# Minibinder designs against a VapC family toxin

The target was a type II toxin-antitoxin system VapC family toxin from Actinomycetes.

Target sequence: MTKFVLHVSAALALVSDGIDVPARHELFAPSLLRSQLLSRLYEAVRSGDLSADDAQNRMARFRRLPIRLLGDSVLQRTAWRIADRLDLDSTYDAEYLALTQLQGDALVTLDARLAAAAEGLVRIAGIDELRG

Starting binder sequence: DEEVRKEVDFLLSDAVKQAYSDVEFLAGRFGVDEEELREKMEGFMEDYVERIKELEDEDEALDLIMEFHKSFRNKAEEVAEEMAEAQQ

This is the structural model for those sequences.
């Protein structure tokens, strides 16, 4: 059983491509993921990159993903410390890194900046590992 | 000092809540009795709680809380699996 933390970029790819995640994988994310995904889909509709119907379908797929969402004070305090140590502009990336340290085996992201920030802190997994 | 103690106690309280949530989740996953799993994990919990309460530095306490958070989940999973095997 592999424990993956999903960055919003990975969650978007899963719902865009209709990727099924095997039951042997356990999925985690900060509660922040819900807000980020909603905003990303809304922005795509406003820009014309995605229809409103497609966005609704993707939100429905997201709600069916078995993701455990966490947002407690331990996550928040850990994220603050990581962001401070890495001199980040905000704590959002640090929440994903912190949750991976607290619960995960690897962080799944398509965001190169987050992947670079993760170097030496947590293992990065590709989206293909979610299929296998 | 008093401010640091309050913050550590708050973080520890949240970590304990998460540990109990993990026990409930794992008992359901493995089909074992939640109260029995909780009882088997009491010593592990008490050891960490005592050690964390003795720390006066917030960063040292956070480090130990993070260790507790992950190691408790892993150990509870092992215990739940053993309980499920014993039921067969």
């Amino acid at each position: 059983m592999t424990k993956f933390v999903l960055h919003v970029s990975a969650a978007l790819a899963l719902v865009s491509d209709g990727i099924d995640v095997p039951a042997r994988h356990e999925l985690f994310a900060p509660s922040l993921l819900r807000s980020q995904l909603l905003s990303r889909l809304y922005e795509a509709v406003r820009s014309g990159d995605l229809s409103a119907d497609d966005a609704q379908n993707r939100m429905a797929r997201f709600r069916r993903l078995p993701i455990r969402l966490l947002g407690d004070s331990v996550l928040q305090r850990t994220a603050w410390r990581i962001a401070d140590r890495l001199d980040l502009d905000s704590t959002y990336d640090a929440e994903y890194l912190a949750l991976t340290q607290l619960q995960g085996d690897a962080l799944v992201t398509l965001d190169a900046r987050l992947a670079a920030a993760a170097e030496g802190l947590v293992r990065i997994a590709g989206i293909d590992e979610l299929r296998g | 000092d008093e401010e640091v103690r309050k913050e550590v106690d708050f973080l520890l309280s949240d970590a304990v809540k998460q540990a109990y949530s993990d026990v409930e989740f794992l008992a359901g996953r493995f089909g074992v009795d939640e109260e029995e799993l909780r009882e088997k994990m009491e010593g592990f919990m008490e050891d960490y709680v005592e050690r964390i309460k003795e720390l006066e530095d917030e960063d040292e306490a956070l480090d130990l809380i993070m260790e507790f958070h992950k190691s408790f989940r892993n150990k509870a999973e092992e215990v739940a699996e053993e309980m499920a095997e014993a039921q067969q």

All structures and binding outcomes here were predicted from models of the target–binder complex, not measured.

## Leu62 to Val, Met66 to Val

Mutating Leu62 to Val and Met66 to Val was predicted to diminish binding relative to the parent sequence, the best design so far, which stayed in place. In the binder's third helix, Val62 kept leucine's contacts with target Arg77 and Arg81. Met66 had reached target Thr78, Gln101 and Leu102, but the shorter valine met only Leu102. Binder Asp59 also lost its bonds to target Arg81. Either mutation could have been responsible.

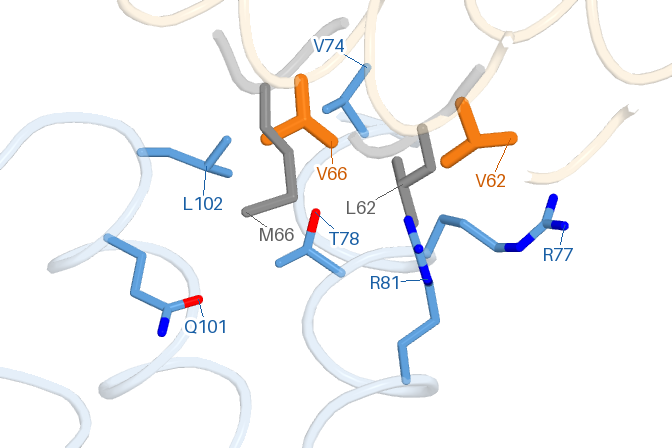
Leu62 to Val and Met66 to Val near target Arg77, Thr78, Arg81 and Leu102, with old side chains gray, new ones orange and target residues blue. These views use one predicted model apiece and draw its polar contacts as dashes; only those that persist from model to model count as bonds in the text.

## Asp59 to Glu, His69 to Gln, Arg73 to Met

The design with Asp59 to Glu, His69 to Gln and Arg73 to Met came out far behind in the prediction. In the parent sequence, Asp59 paired with target Arg77 and Arg81, His69 rested against target Leu102 and Gln103, and Arg73 formed a salt bridge with target Glu26. The mutant could not be placed reliably on the target, so the cause remained unclear.

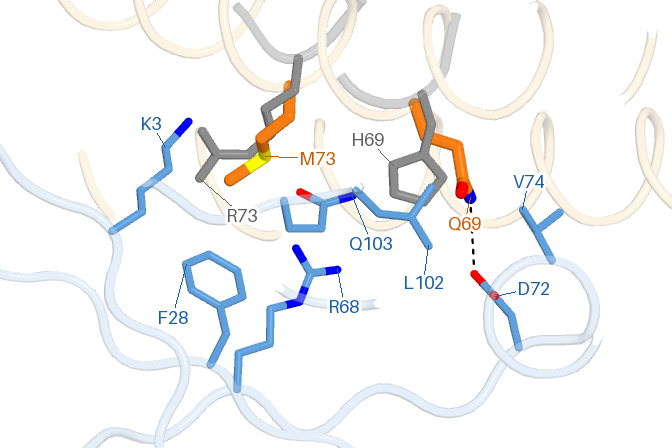
His69 to Gln and Arg73 to Met, with target Lys3, Phe28, Arg68, Leu102 and Gln103.

## Ala15 to Gly, Asp63 to Phe, Asn74 to Thr

Together, Ala15 to Gly, Asp63 to Phe and Asn74 to Thr were predicted to diminish binding sharply. Ala15 and Asn74 had only grazed the target, whereas Asp63 had formed a salt bridge with target Arg81, which phenylalanine cannot do. Glycine also tends to destabilize helices. With no dependable model of the complex, both explanations stayed tentative.

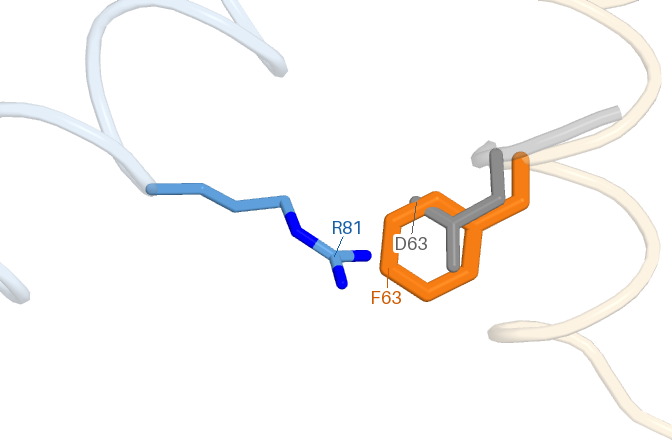
Asp63 to Phe beside target Arg81.

## Arg73 to Tyr

Arg73 to Tyr came out ahead in the prediction and became the parent sequence. This third-helix arginine had paired with target Glu26, but also sat near the positive charge of target Arg68. Tyrosine kept a link to Glu26 through a hydrogen bond and laid its ring against target Lys3, Phe28 and Gln103. The gain probably came from added packing and relief of charge repulsion.

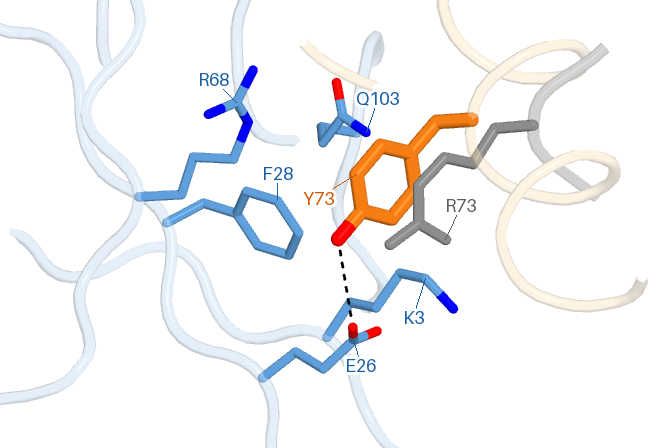
Arg73 to Tyr among target Lys3, Glu26, Phe28, Arg68 and Gln103.

## Lys70 to Gln

Changing Lys70 to Gln was predicted to diminish binding, and the mutation was set aside. Lysine had leaned on target Leu102 and hydrogen-bonded to the backbone of target Gln103's neighbor, Gly104. Glutamine instead bonded to the Leu102 backbone and touched Gln103. Elsewhere, binder Ser21 lost its hydrogen bond to target Arg68 and binder Asp63 its salt bridge to target Arg81, which may have mattered more than the local exchange.

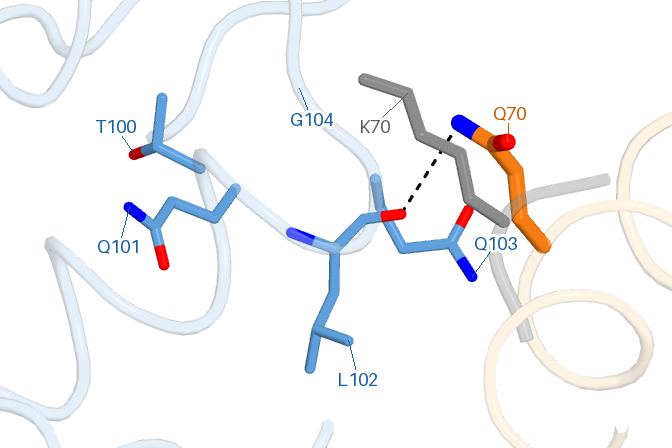
Lys70 to Gln beside target residues Thr100 through Gly104.

## Asp14 to Ser, Leu62 to Trp, Tyr73 to Phe

Asp14 to Ser, Leu62 to Trp and Tyr73 to Phe put the design behind in the prediction. In the first helix, Ser14 kept the hydrogen bond to the backbone of target Ser73 but lost the one to its side chain. Trp62 traded target Arg81 for Val74. Lacking a hydroxyl, Phe73 lost the bond to target Glu26, and it no longer touched target Gln103. Any of these losses could have contributed.

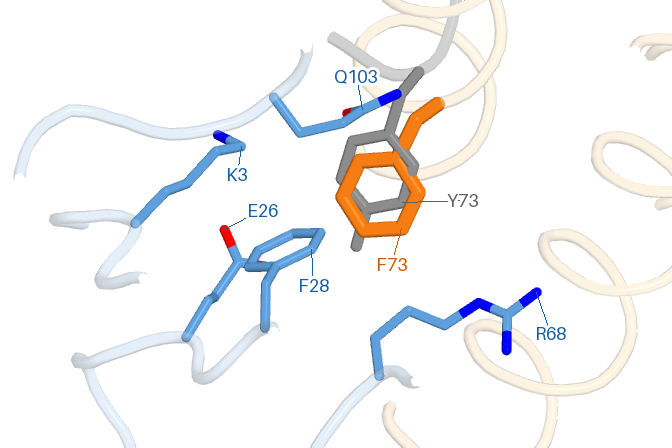
Tyr73 to Phe among target Lys3, Glu26, Phe28 and Gln103.

## Met66 to Ala, Lys70 to Arg

Pairing Met66 to Ala with Lys70 to Arg was predicted to diminish binding. Arg70 reproduced lysine's contacts with target Leu102 and Gly104, while Ala66 gave up target Thr78 and only brushed Leu102. Binder His69 also left target Leu102, and binder Asp63 lost target Arg81. The thinner interface might explain the result, though neither mutation was tested alone.

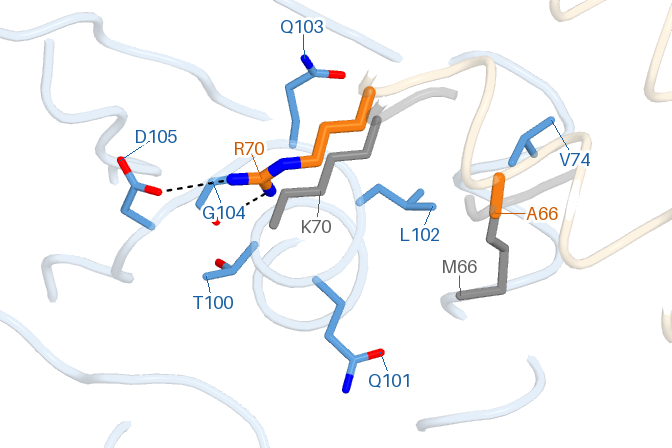
Met66 to Ala and Lys70 to Arg near target Val74, Leu102 and Gly104.

## Phe25 to Tyr, Lys70 to Ala

With Phe25 to Tyr and Lys70 to Ala, the design fell behind in the prediction. Tyr25, in the first helix, lay against target Arg68 as phenylalanine had. Ala70 could not replace lysine's hydrogen bond to target Gly104 and scarcely reached Leu102, making it the likelier cause.

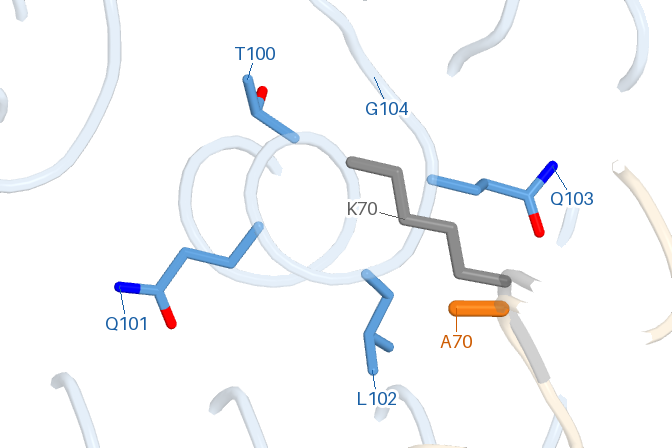
Lys70 to Ala beside target Leu102, Gln103 and Gly104.

## Phe10 to Trp, Asp63 to Gln

Predicted binding diminished with Phe10 to Trp and Asp63 to Gln. Phe10 had covered target Ser73 from the first helix, and Asp63 had paired with target Arg81. Neither replacement held a consistent contact. Tryptophan may have fitted poorly, and neutral glutamine could not supply a salt bridge.

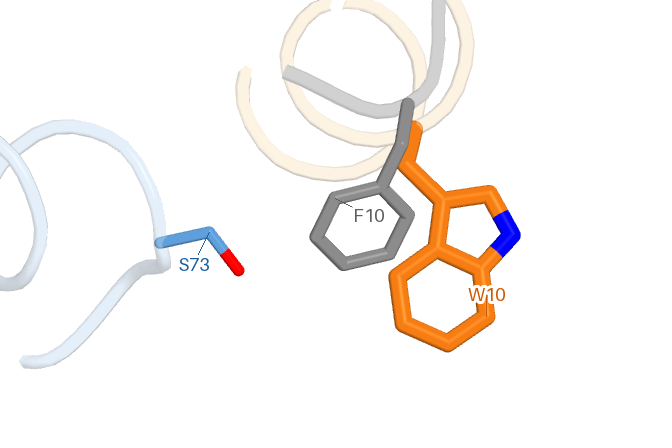
Phe10 to Trp beside target Ser73.

## Ala15 to Val, Arg29 to His

The combination of Ala15 to Val and Arg29 to His came out behind in the prediction. In the first helix, Val15 made fuller contact with target Val74 than alanine had. His29, shorter than arginine and mostly uncharged, lost the salt bridge to target Glu26 and met target Pro66 instead. That loss, along with the Asp63 bridge to target Arg81, plausibly outweighed the new packing.

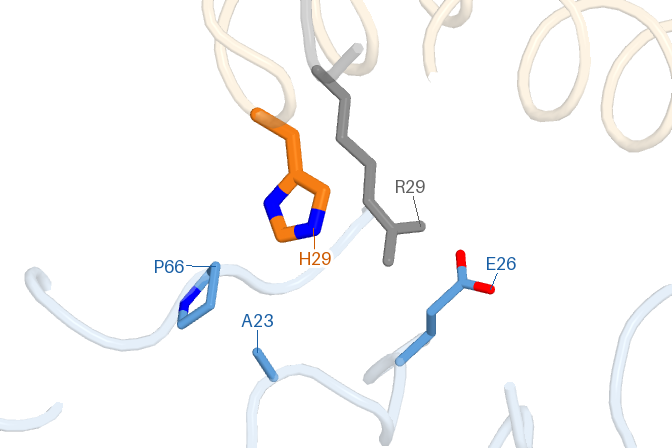
Arg29 to His near target Ala23, Glu26 and Pro66.

## Glu77 to Arg

Glu77 to Arg was predicted to diminish binding. This third-helix glutamate had paired with target Lys3 while lying near the like-charged target Glu26. Arginine switched the salt bridge to Glu26 and touched target Met1. The exchange looked reasonable locally, but binder Arg29 lost its packing against Glu26, Asp63 lost target Arg81, and Ile65 lost target Val74. Those wider changes may have cost more than was gained.

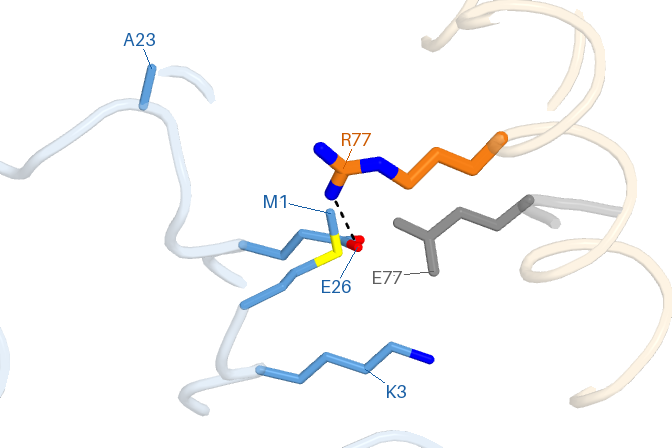
Glu77 to Arg among target Met1, Lys3 and Glu26.

## Phe25 to Tyr

On its own, Phe25 to Tyr left predicted binding about level, and the parent sequence was retained. Both rings rested against target Arg68, and the hydroxyl added no contact. This supported the idea that Ala70 had caused the setback when the two were combined.

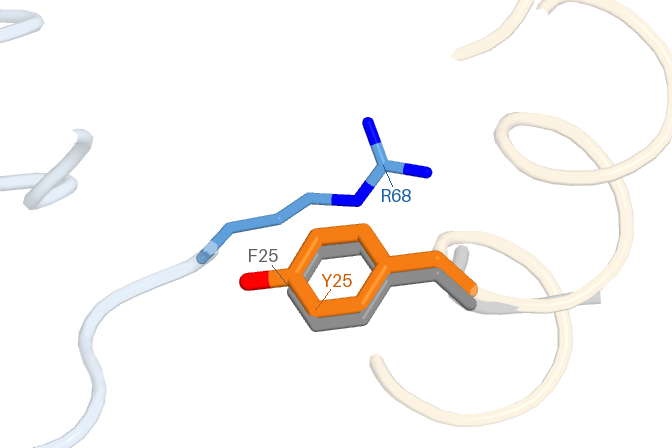
Phe25 to Tyr beside target Arg68.

## Ile65 to Thr

Ile65 to Thr came out behind in the prediction. Both side chains touched target Val74 from the third helix, so the contacts did not explain the difference. A smaller, polar residue may have been a poorer partner for valine.

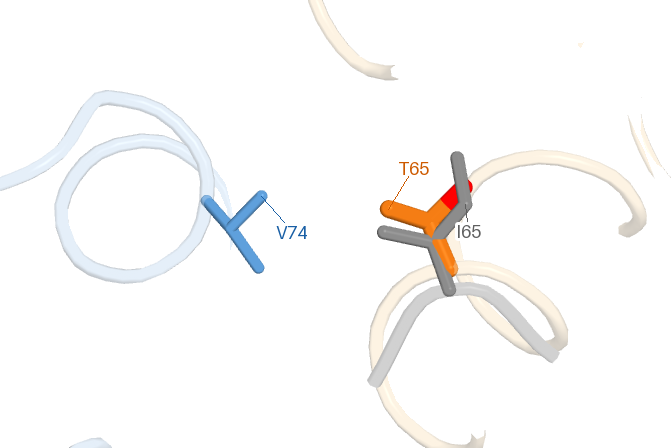
Ile65 to Thr beside target Val74.

## Asp14 to His, Ser21 to Ala

Mutating Asp14 to His and Ser21 to Ala was predicted to diminish binding greatly. Asp14 had hydrogen-bonded to the backbone and side chain of target Ser73, and Ser21 to target Arg68. Disturbing both first-helix attachments may have been too much, but the mutant's placement was too uncertain to tell.

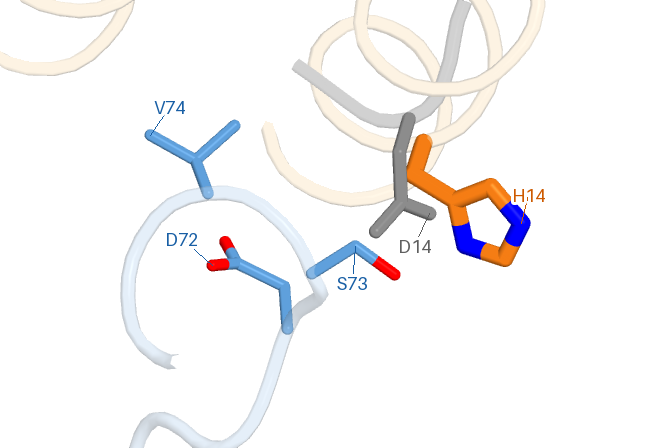
Asp14 to His near target Asp72, Ser73 and Val74.

## Phe25 to Tyr, Ile65 to Leu, His69 to Tyr

Phe25 to Tyr, Ile65 to Leu and His69 to Tyr were together predicted to boost binding, and this design became the parent sequence. Tyr25 stayed against target Arg68, while Leu65 touched target Val74 more lightly than isoleucine had. Tyr69 kept histidine's hydrogen bond to target Asp72 and its contacts with Val74 and Leu102, and added packing against Asp72. The larger ring was a plausible source of the gain, though it was not tested alone.

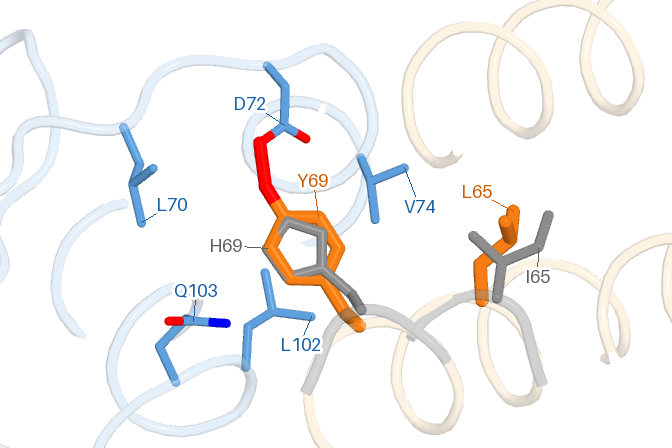
Ile65 to Leu and His69 to Tyr near target Asp72, Val74 and Leu102.

## Met66 to Ala, Glu77 to Arg

The design combining Met66 to Ala and Glu77 to Arg came out ahead in the prediction and was carried forward. Ala66 again lost target Thr78 and most contact with Leu102, and Arg77 again exchanged target Lys3 for Glu26 and Met1. This time, binder Lys70 gained a backbone-to-backbone hydrogen bond with target Leu102 and contact with Gln103, while binder Asp59 gained a salt bridge to target Arg85. Both mutations had appeared in designs that fell behind, so their value seemed to depend on context. Perhaps alanine let the helix settle closer once Tyr69 was present.

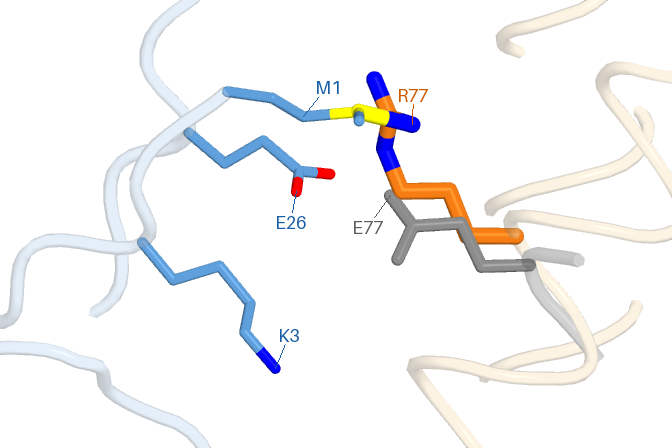
Glu77 to Arg near target Met1, Lys3 and Glu26.

## Glu7 to Gln, Lys70 to Gln

Glu7 to Gln with Lys70 to Gln was predicted to boost binding, and both mutations were kept. First-helix position 7 only grazed target Arg77 before and after. Gln70 retained lysine's contacts with target Leu102, Gln103 and Gly104, and added hydrogen bonds to target Lys3 and the backbones of Thr100 and Gln101. Its amide, both donor and acceptor, made a network it had not achieved in the earlier parent sequence. That probably helped, although a contribution from Gln7 could not be excluded.

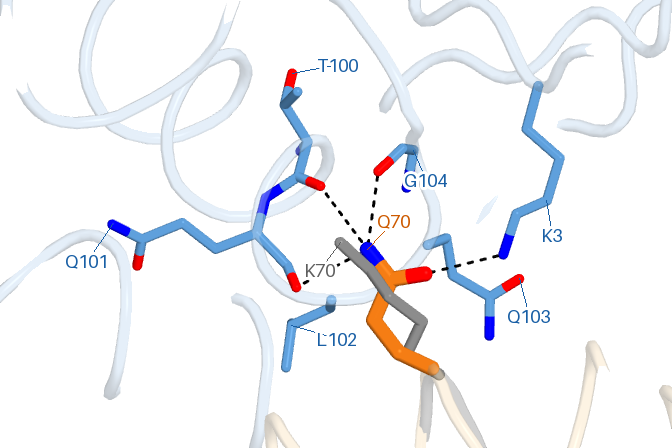
Lys70 to Gln among target Lys3 and Thr100 through Gly104.

## What the predictions favored against this target

The last design was the best overall and came out far ahead of the starting binder in the prediction, with a confidently modeled interface.

Final binder sequence: DEEVRKQVDFLLSDAVKQAYSDVEYLAGRFGVDEEELREKMEGFMEDYVERIKELEDEDEALDLLAEFYQSFYNKAREVAEEMAEAQQ

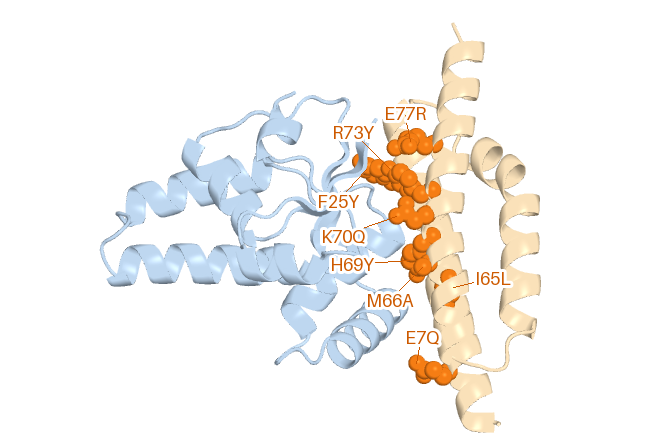
The final complex, with the target pale blue, the binder pale orange and side chains that differ from the start as orange spheres.

Along the binder's first helix, the predictions favored keeping Phe10 and Leu11 against target Ser73, with Asp14 hydrogen-bonded to it. Target Arg68 was met by polar Ser21, acidic Asp22 and either Phe or Tyr at position 25, while basic Arg29 paired with target Glu26.

Along the third helix, they favored acidic residues at 58, 59 and 63 facing target Arg77 and Arg81, with hydrophobic residues at 62 and 65. Tyrosines at 69 and 73 combined ring packing with hydrogen bonds to target Asp72 and Glu26, and Tyr73 was the only mutation to boost predicted binding by itself. Small Ala66, hydrogen-bonding Gln70 and basic Arg77 were favored only in combination with other mutations, after both tyrosines were in place.

The predictions argued against a polar threonine at 65, an alanine at 70, and combinations that replaced Asp14, Arg29 or Asp63. Loss of the salt bridge between binder Asp63 and target Arg81 recurred among designs that fell behind, even when the mutation lay elsewhere.